The target is the SsgA family sporulation/cell division regulator from Streptacidiphilus neutrinimicus.

Target sequence: MVLEDRVTVTVHSETSGRFSLLCTLRYSPADPYAVQLLFPRLVAHTKPNAWSFSRELLTAGLEGPAGLGDVRVRPAADDQVAMTLYGKNGTATLTVNADRLRSFLLLTQGAVPPGTESRLIDWDLLSEQLSSHTS

Starting minibinder sequence: GAEVKIEVNIVKNKKDRIVRADVLFYVRLSPDEPWQQFFKLTFPNKNPEQSATDGITKIQGRDGAKEGKKLIEKMGYKVTIEEKEKEEEQ

Modelled complex:
């Protein structure tokens, strides 16, 4: 079952200033390592604007600075959490209410407990193939 | 006795973006025998042009290898994990 929650996300850009958007947090058990942040379609018809973040990174970032590749997540002022994306076209920082993100992550953990994300892999097939090669 | 090797291959395109993680499972009956691949997992990066997804792909590959290792060790085999970076074939 796909989980969704609507959250206000504030974008902090050096070139465009600060603005807020009503976004959707999305999680699917079929993609259990990722939490998507969906941005609303703006005036022009464009490809869907979805960013995927590691669930583990977001969880860690709620408790203290955490990083994974070109993404950094950390607690911020005013009960916010900040997600900084480093790209070739510059840096963007997104903030969202920490309690809203934390509550959403807890829902995802109820649906797919951490450490069980790989349960959709056909491990029985692995066991059968290994046995056939060693018999 | 028999051994298992798990290779986590982080595959990158020419722009240095991760396009997938392949987890290859090999077995050999003794150190003198060649490795035989018996299982494979593939984790495609759905958005390789988005930097936030590269870490997810690595986590998927590494977690798949770790869970596979646990299972195979319970079956009684010695298991090693290796991680490699590969360039996408043309």
């Amino acid at each position: 079952m796909v989980l969704e929650d609507r959250v206000t996300v504030t974008v902090h850009s050096e070139t465009s200033g600060r603005f807020s958007l009503l976004c959707t947090l999305r999680y699917s058990p079929a993609d259990p390592y990722a939490v998507q942040l969906l941005f609303p379609r703006l005036v022009a018809h464009t490809k869907p604007n979805a960013w995927s973040f590691s669930r583990e990174l977001l969880t860690a970032g709620l408790e203290g600075p955490a990083g994974l590749g070109d993404v950094r997540v950390r607690p911020a002022a005013d009960d916010q959490v900040a997600m900084t994306l480093y790209g070739k076209n510059g840096t963007a920082t997104l903030t969202v209410n920490a309690d809203r993100l934390r509550s959403f992550l807890l829902l995802t953990q109820g649906a797919v407990p951490p450490g069980t994300e790989s349960r959709l892999i056909d491990w029985d097939l692995l066991s059968e193939q290994l046995s056939s090669h060693t018999s | 006795g028999a051994e298992v090797k798990i290779e986590v291959n982080i595959v990158k395109n020419k722009k240095d973006r991760i396009v997938r993680a392949d987890v290859l499972f090999y077995v050999r009956l003794s150190p003198d025998e060649p490795w035989q691949q018996f299982f494979k997992l593939t984790f495609p990066n759905k958005n390789p042009e988005q930097s936030a997804t590269d870490g997810i792909t690595k986590i998927q590959g590494r977690d798949g290898a770790k869970e596979g290792k646990k299972l195979i060790e319970k079956m009684g085999y010695k298991v090693t994990i290796e991680e490699k970076e590969k360039e996408e074939e043309q």

All structures and binding effects described here, however plausible, are computed rather than measured.

## Round 1

The binder receives K to L at position 58, I to E at 59 and G to A at 64, all helical sites. Their predicted status is improved affinity over the starting design, so this variant becomes the reference, the best design so far and the basis for further mutations.

Position 59 exchanges packing against target Y33 for a hydrogen bond to target S54, despite the like charge of target E56 nearby. L58 makes no steady contact, and A64 only grazes target I121 and W123. Alanine generally stabilizes helices relative to glycine, but the contributions cannot be separated.

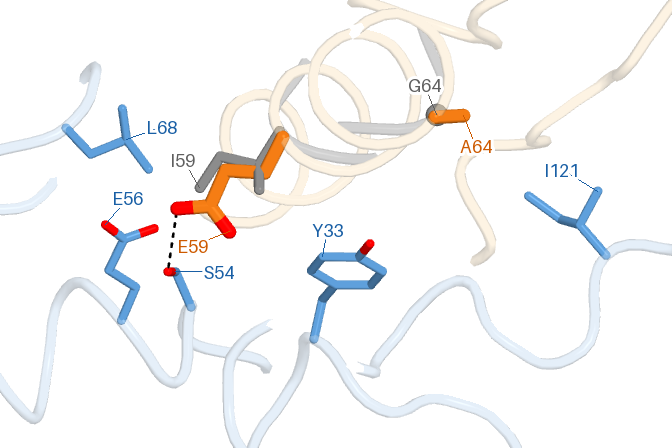
I to E at 59 and G to A at 64 near target Y33, S54 and E56, with old side chains gray, new ones orange and target residues blue. Dashes in these pictures mark polar contacts in a single prediction; a bond that most other predictions lack is treated as absent in the text.

## Round 2

F to R at position 38 and Q to K at 50, within the binding region, are predicted to disfavor binding. The reference stands.

On the binder's third strand, F38 rests against target L126, Q129, L130 and H133, whereas R38 reaches only H133. Binder V4 and V27 also lose target L130. In the loop, K50 keeps the hydrogen bond to the backbone of target A50 but gives up target S52 and W51. Both sites probably contribute to the decline.

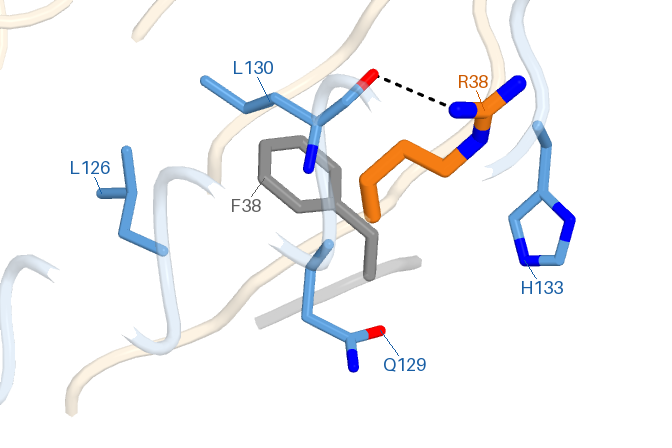
F to R at 38, with target L126, Q129, L130 and H133.

## Round 3

Computationally, the binder carrying F to L at position 38 and Q to E at 60 binds less favorably than the reference and is dropped.

L38 remains hydrophobic and holds target L130 and H133, but loses L126 and Q129. Helical E60 still lies against target Y33 while bringing a negative charge close to target D31. Reduced coverage, repulsion or both could be responsible.

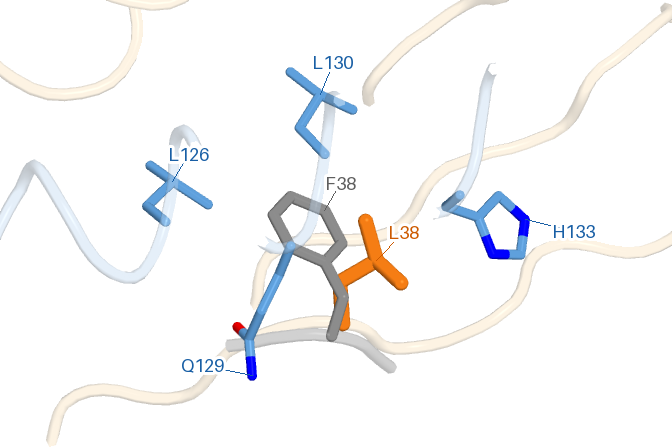
F to L at 38, with target L126, Q129, L130 and H133.

## Round 4

The binder with F to E at position 25 and L to V at 29 is a far weaker predicted hit than the reference and is discarded.

In the reference, F25 on the second strand contacts target L126, and loop residue L29 contacts target T134. The variant cannot be placed reliably on the target, so its contacts are unknown. A carboxylate facing leucine is a plausible liability, although the valine may also matter.

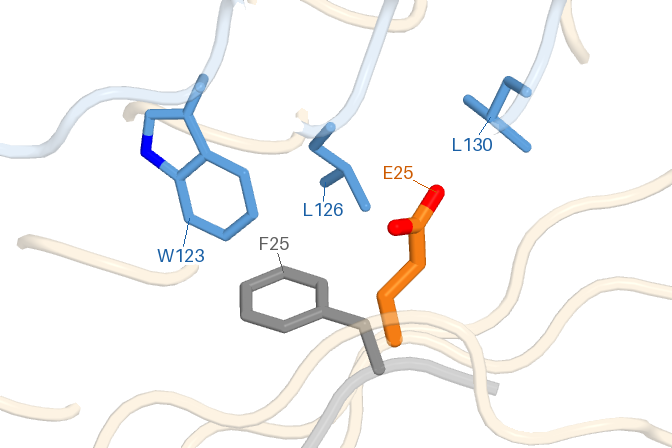
F to E at 25, with target W123, L126 and L130.

## Round 5

Consider Q to L at position 36 and D to E at 63, which together worsen predicted binding and are not kept.

Strand position 36 contacts target H133 with either side chain. Helical D63 hydrogen-bonds to target Y33; the longer E63 keeps the packing but loses that bond, and its like-charged neighbor becomes target E56 instead of E117. Side-chain length may therefore matter here.

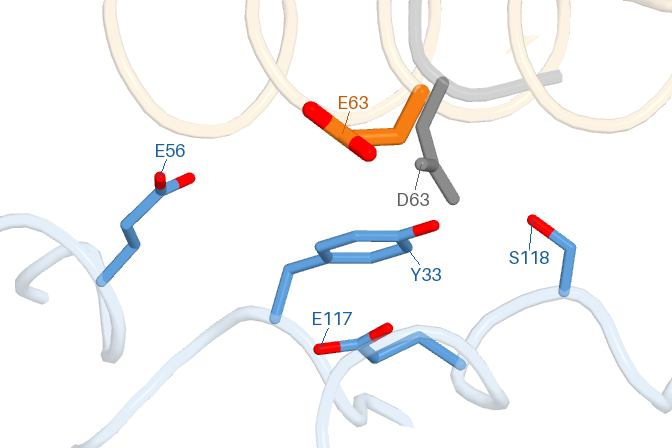
D to E at 63, with target Y33, E56, E117 and S118.

## Round 6

With V to I at position 4 and A to S at 64, predicted affinity stays about level with the reference, which is retained.

On the binder's first strand, I4 meets target L130 just as V4 does. S64, like A64, only brushes target I121 and W123. These conservative changes appear to be tolerated.

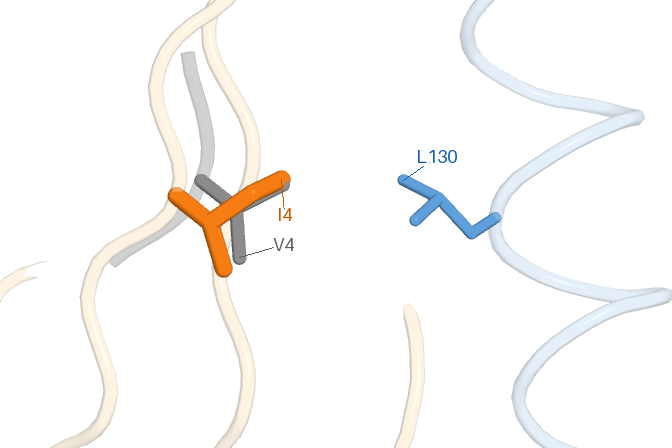
V to I at 4, with target L130.

## Round 7

A to W at position 52 and G to W at 68, both in the binder helix, strongly disfavor modelled binding and are rejected.

The original residues make only marginal contact. Binder W52 now engages target W51, F53, D70, V71 and L85 and bonds to the target S52 backbone, while binder W68 meets target I121, W123 and L126. However, the pose shifts, separating binder V4 from target L130 and binder S51 from target D70, and breaking the bond from binder D63 to target Y33. The rings probably need more room than the original fit allows.

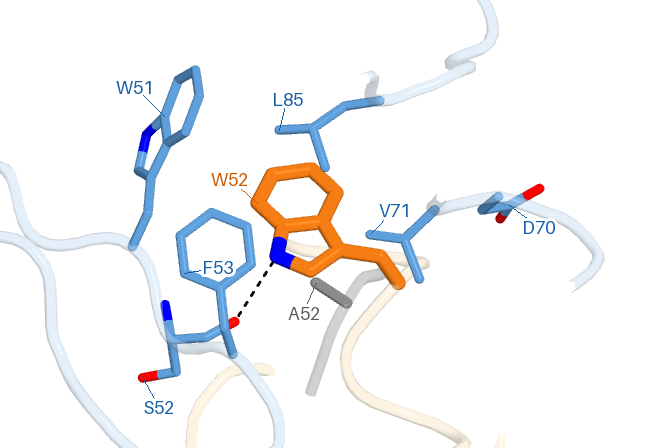
A to W at 52, with target W51, S52, F53, D70, V71 and L85.

## Round 8

The binder carrying F to L at positions 39 and 43 and D to N at 63 is computed to bind much less favorably. The reference is unchanged.

On the third strand, L39 keeps target L126 but loses L125, and position 43 moves from target I121 to L120. N63 removes a like-charge pairing with target E117 but also loses the hydrogen bond to target Y33. Binder F38 loses target L126 as well. Thinner hydrophobic packing and the missing bond may compound each other.

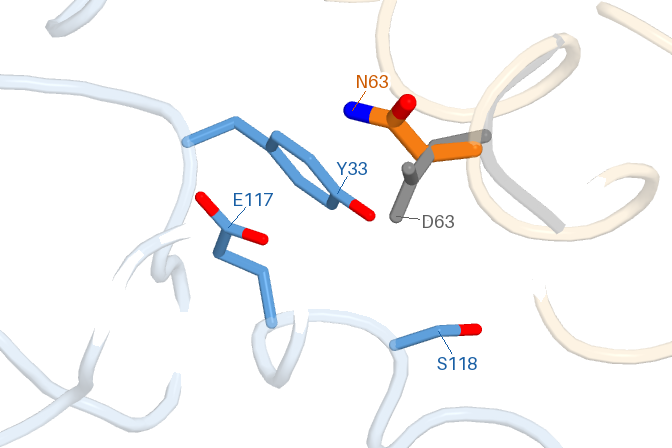
D to N at 63, with target Y33, E117 and S118.

## Round 9

The binder with F to H at position 39 and E to P at 59 is a weaker predicted hit and is set aside.

H39 preserves contact with target L125 and L126 and adds a hydrogen bond to target Q129. P59 loses the bond to target S54, and proline can distort a helix. The binder shifts, its K46 losing a salt bridge to target D31 and its Q50 losing target A50 and W51. These losses seem to outweigh the new bond.

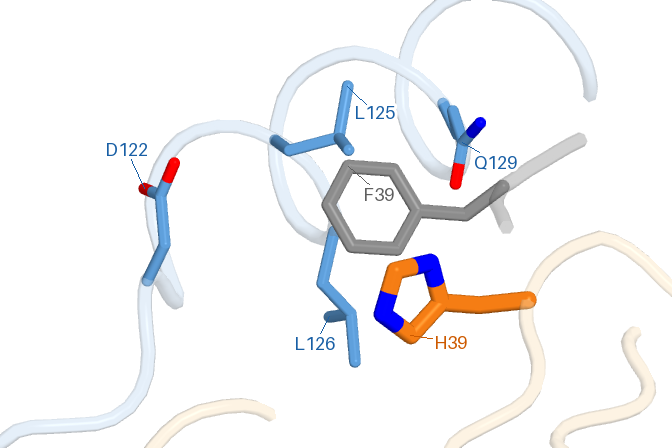
F to H at 39, with target D122, L125, L126 and Q129.

## Round 10

Consider A to F at position 52 and D to R at 63, a pair expected to worsen binding and not carried forward.

Binder F52 gains packing against target W51, and R63 trades the hydrogen bond to target Y33 for a salt bridge with target E56. Yet the pose moves, breaking contacts from binder K46, Q50 and S51 to target D31, S52 and D70, respectively. As in round 7, a large ring at 52 accompanies displacement, suggesting limited space.

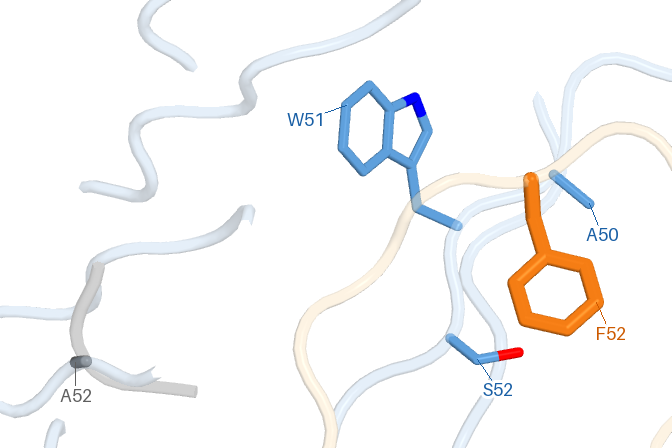
A to F at 52, with target A50, W51 and S52 and the old binder laid onto the new pose.

## Round 11

For F to R at position 38 with E to S at 59, the predicted status is diminished affinity. The reference stands.

S59 contacts target Y33 and hydrogen-bonds to target E56 instead of S54. R38 again keeps only target H133, and binder V4 and V27 again lose target L130. This repetition of round 2, with a different partner mutation, suggests that F38 supports the surrounding hydrophobic cluster.

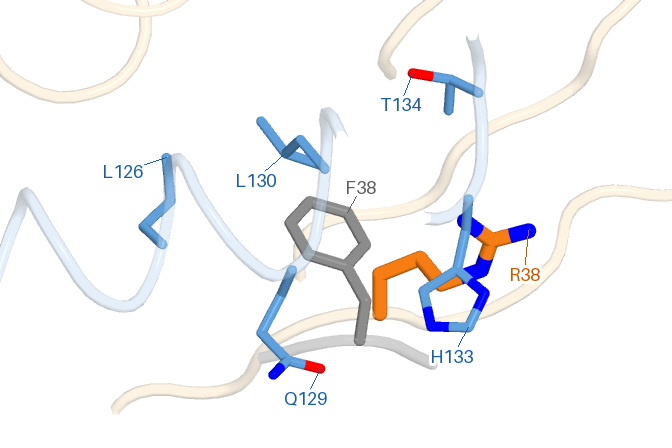
F to R at 38, with target L126, Q129, L130, H133 and T134.

## Round 12

E to Q at position 59 and E to T at 67, both helical, have a roughly neutral influence on predicted binding and are not adopted.

Q59 removes the like charge beside target E56 and lies against target Y33 and E56, but loses the bond to target S54. T67 keeps contact with target W123 and adds a hydrogen bond to target S118. Gains and losses may cancel.

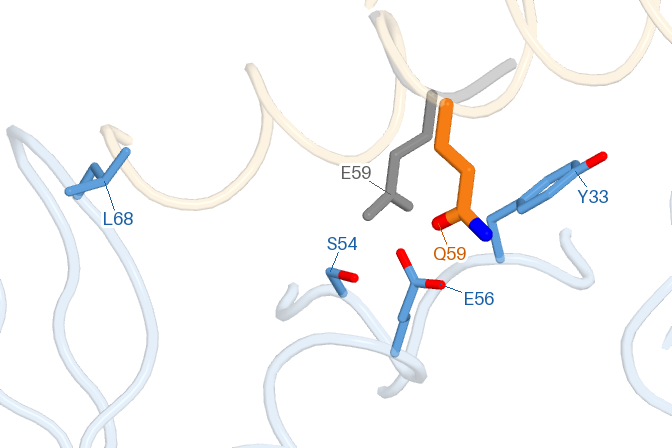
E to Q at 59, with target Y33, S54, E56 and L68.

## Round 13

Computationally, the binder carrying A to S at position 52 and D to E at 54 binds more favorably and becomes the reference.

Where binder A52 only grazes the target, serine hydrogen-bonds to the backbone of target S52 and contacts target F53. It thus offers a polar contact without aromatic bulk. Position 54 has no steady contact before or after, although glutamate generally suits a helix better than aspartate and may share the credit.

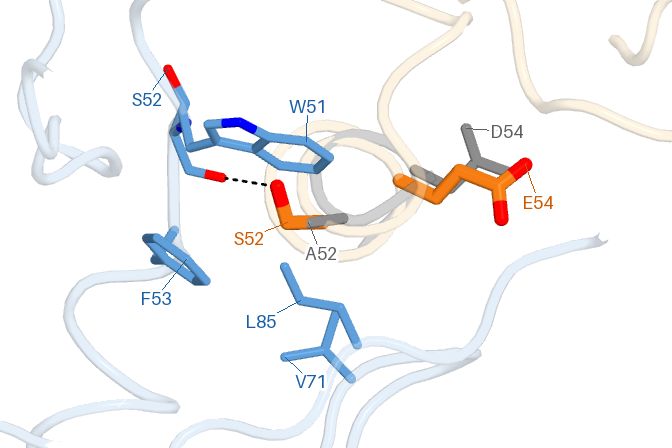
A to S at 52 and D to E at 54, with target W51, S52, F53, V71 and L85.

## Round 14

The binder with G to A at position 55 and E to D at 67 is a stronger predicted hit and replaces the reference.

The added methyl group of A55 turns a glancing contact with target L68 into packing, and binder L58 now reaches L68 too. D67 retains target W123 and gains a hydrogen bond to target S118. T67 makes that bond in round 12 without a net gain, so the bond alone may not account for the improvement.

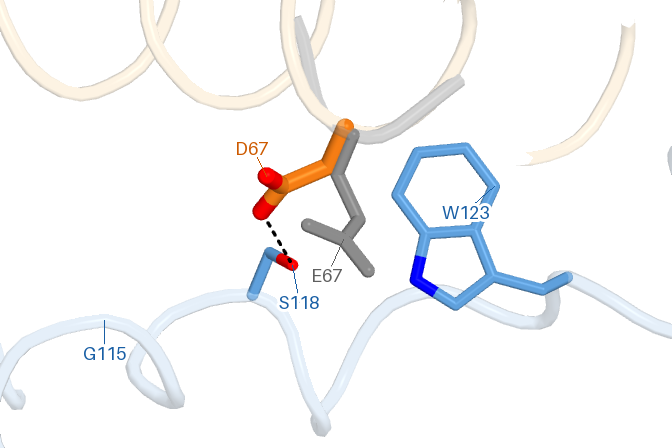
E to D at 67, with target G115, S118 and W123.

## Round 15

Consider F to I at position 25 and E to D at 54, which greatly worsen predicted binding and are discarded.

I25 still contacts target L126, but binder V4 and V27 lose target L130, and V27 also loses target H133. Restoring D54 removes a like-charge pairing that E54 makes with target D70 in the current reference, leaving only a faint contact with target L68. Disturbed strand packing may outweigh that relief.

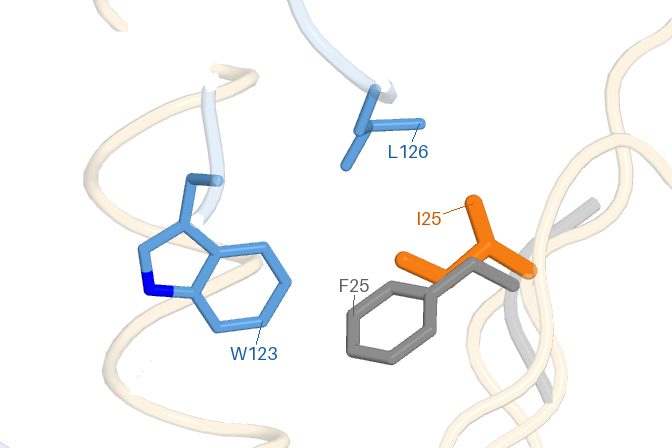
F to I at 25, with target W123 and L126.

## Round 16

With R to H at position 17, F to A at 25 and L to Y at 58, predicted affinity falls below that of the reference, which is retained.

Loop residue H17 replaces a salt bridge to target D70 with a hydrogen bond. A25 loses target L126, and Y58 loses target L68. A new salt bridge from binder R62 to target E56 apparently fails to compensate. The contacts do not explain why this decline is milder than in round 15.

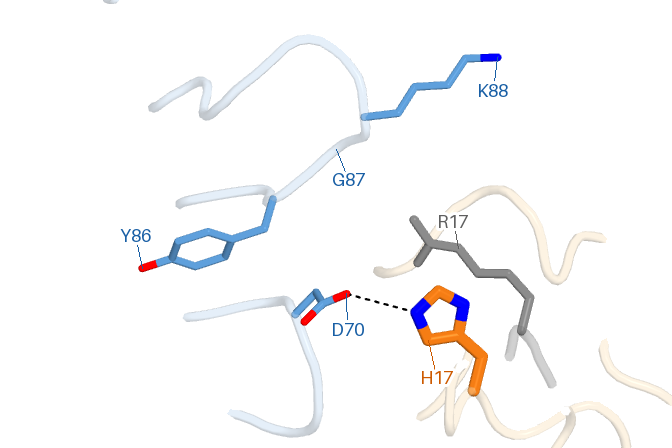
R to H at 17, with target D70, Y86, G87 and K88.

## Round 17

I to L at position 56, G to F at 68 and M to Q at 75, all in the binder helix, are predicted to disfavor binding strongly and are rejected.

In the reference, I56 fits against target A34, S52, F53 and S54, G68 skims target W123, and M75 contacts target S127 and L130. No reliable arrangement emerges for the variant. Altered branching, crowding and added polarity are all possible causes.

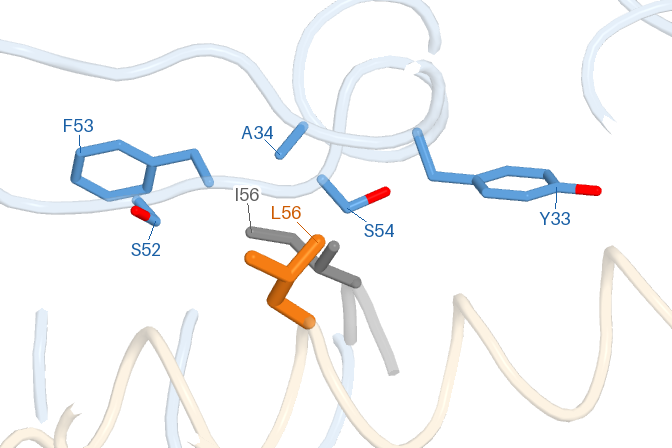
I to L at 56, with target Y33, A34, S52, F53 and S54.

## Round 18

The binder carrying T to S at position 53 and E to Y at 59 is computed to bind far less favorably, leaving the reference in place.

Helical position 53 only brushes target S52 in either form. Y59 lies against target S54 and E56, giving up the hydrogen bond to S54 and contact with target Y33. Since Q59 loses that bond at no net cost in round 12, tyrosine's bulk may matter, but the contacts do not explain so large a decline.

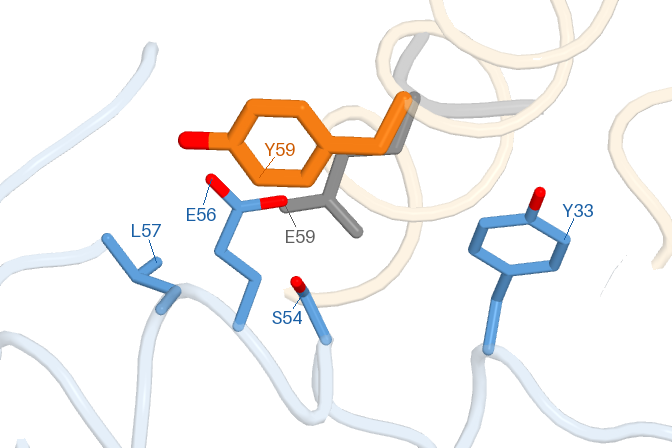
E to Y at 59, with target Y33, S54, E56 and L57.

## Final design and target preferences

The best design is that of round 14, which accumulates the mutations of rounds 1, 13 and 14. Its interface is modelled with confidence, and it is predicted to bind far better than the starting design.

Final sequence: GAEVKIEVNIVKNKKDRIVRADVLFYVRLSPDEPWQQFFKLTFPNKNPEQSSTEAITLEQGRDAAKDGKKLIEKMGYKVTIEEKEKEEEQ

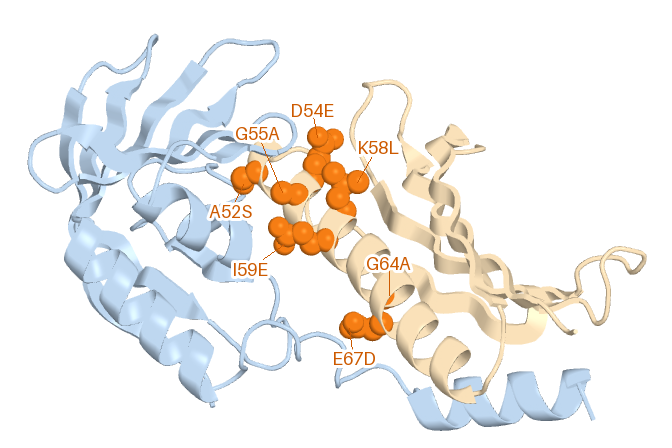
The final complex, with the target pale blue, the binder pale orange and side chains that differ from the start as orange spheres.

Because mutations are tested in groups, preferences at single positions are inferences. The predictions favor broad hydrophobic coverage of target W123, L125, L126, L130 and H133. Binder F25, F38 and F39 supply this alongside V4, V27, L71, I72, M75 and Y77. Every variant replacing one of these three phenylalanines fares worse, whereas position 4 accepts V or I.

Along the binder helix, the predictions favor compact side chains: S52 bonding to the target S52 backbone, A55 joining L58 against target L68, I56 against target F53 and its neighbors, and D63 and D67 bonding to target Y33 and S118. Position 59 accommodates E or Q, and 64 accommodates A or S. The favored design also keeps the salt bridges from binder R17 and K46 to target D70 and D31, and the bonds from binder Q50 to the target backbone.

The predictions argue against large rings at binder positions 52 and 68, proline or tyrosine at 59, and smaller or charged replacements for the strand phenylalanines. New contacts appear most useful when the existing fit is preserved.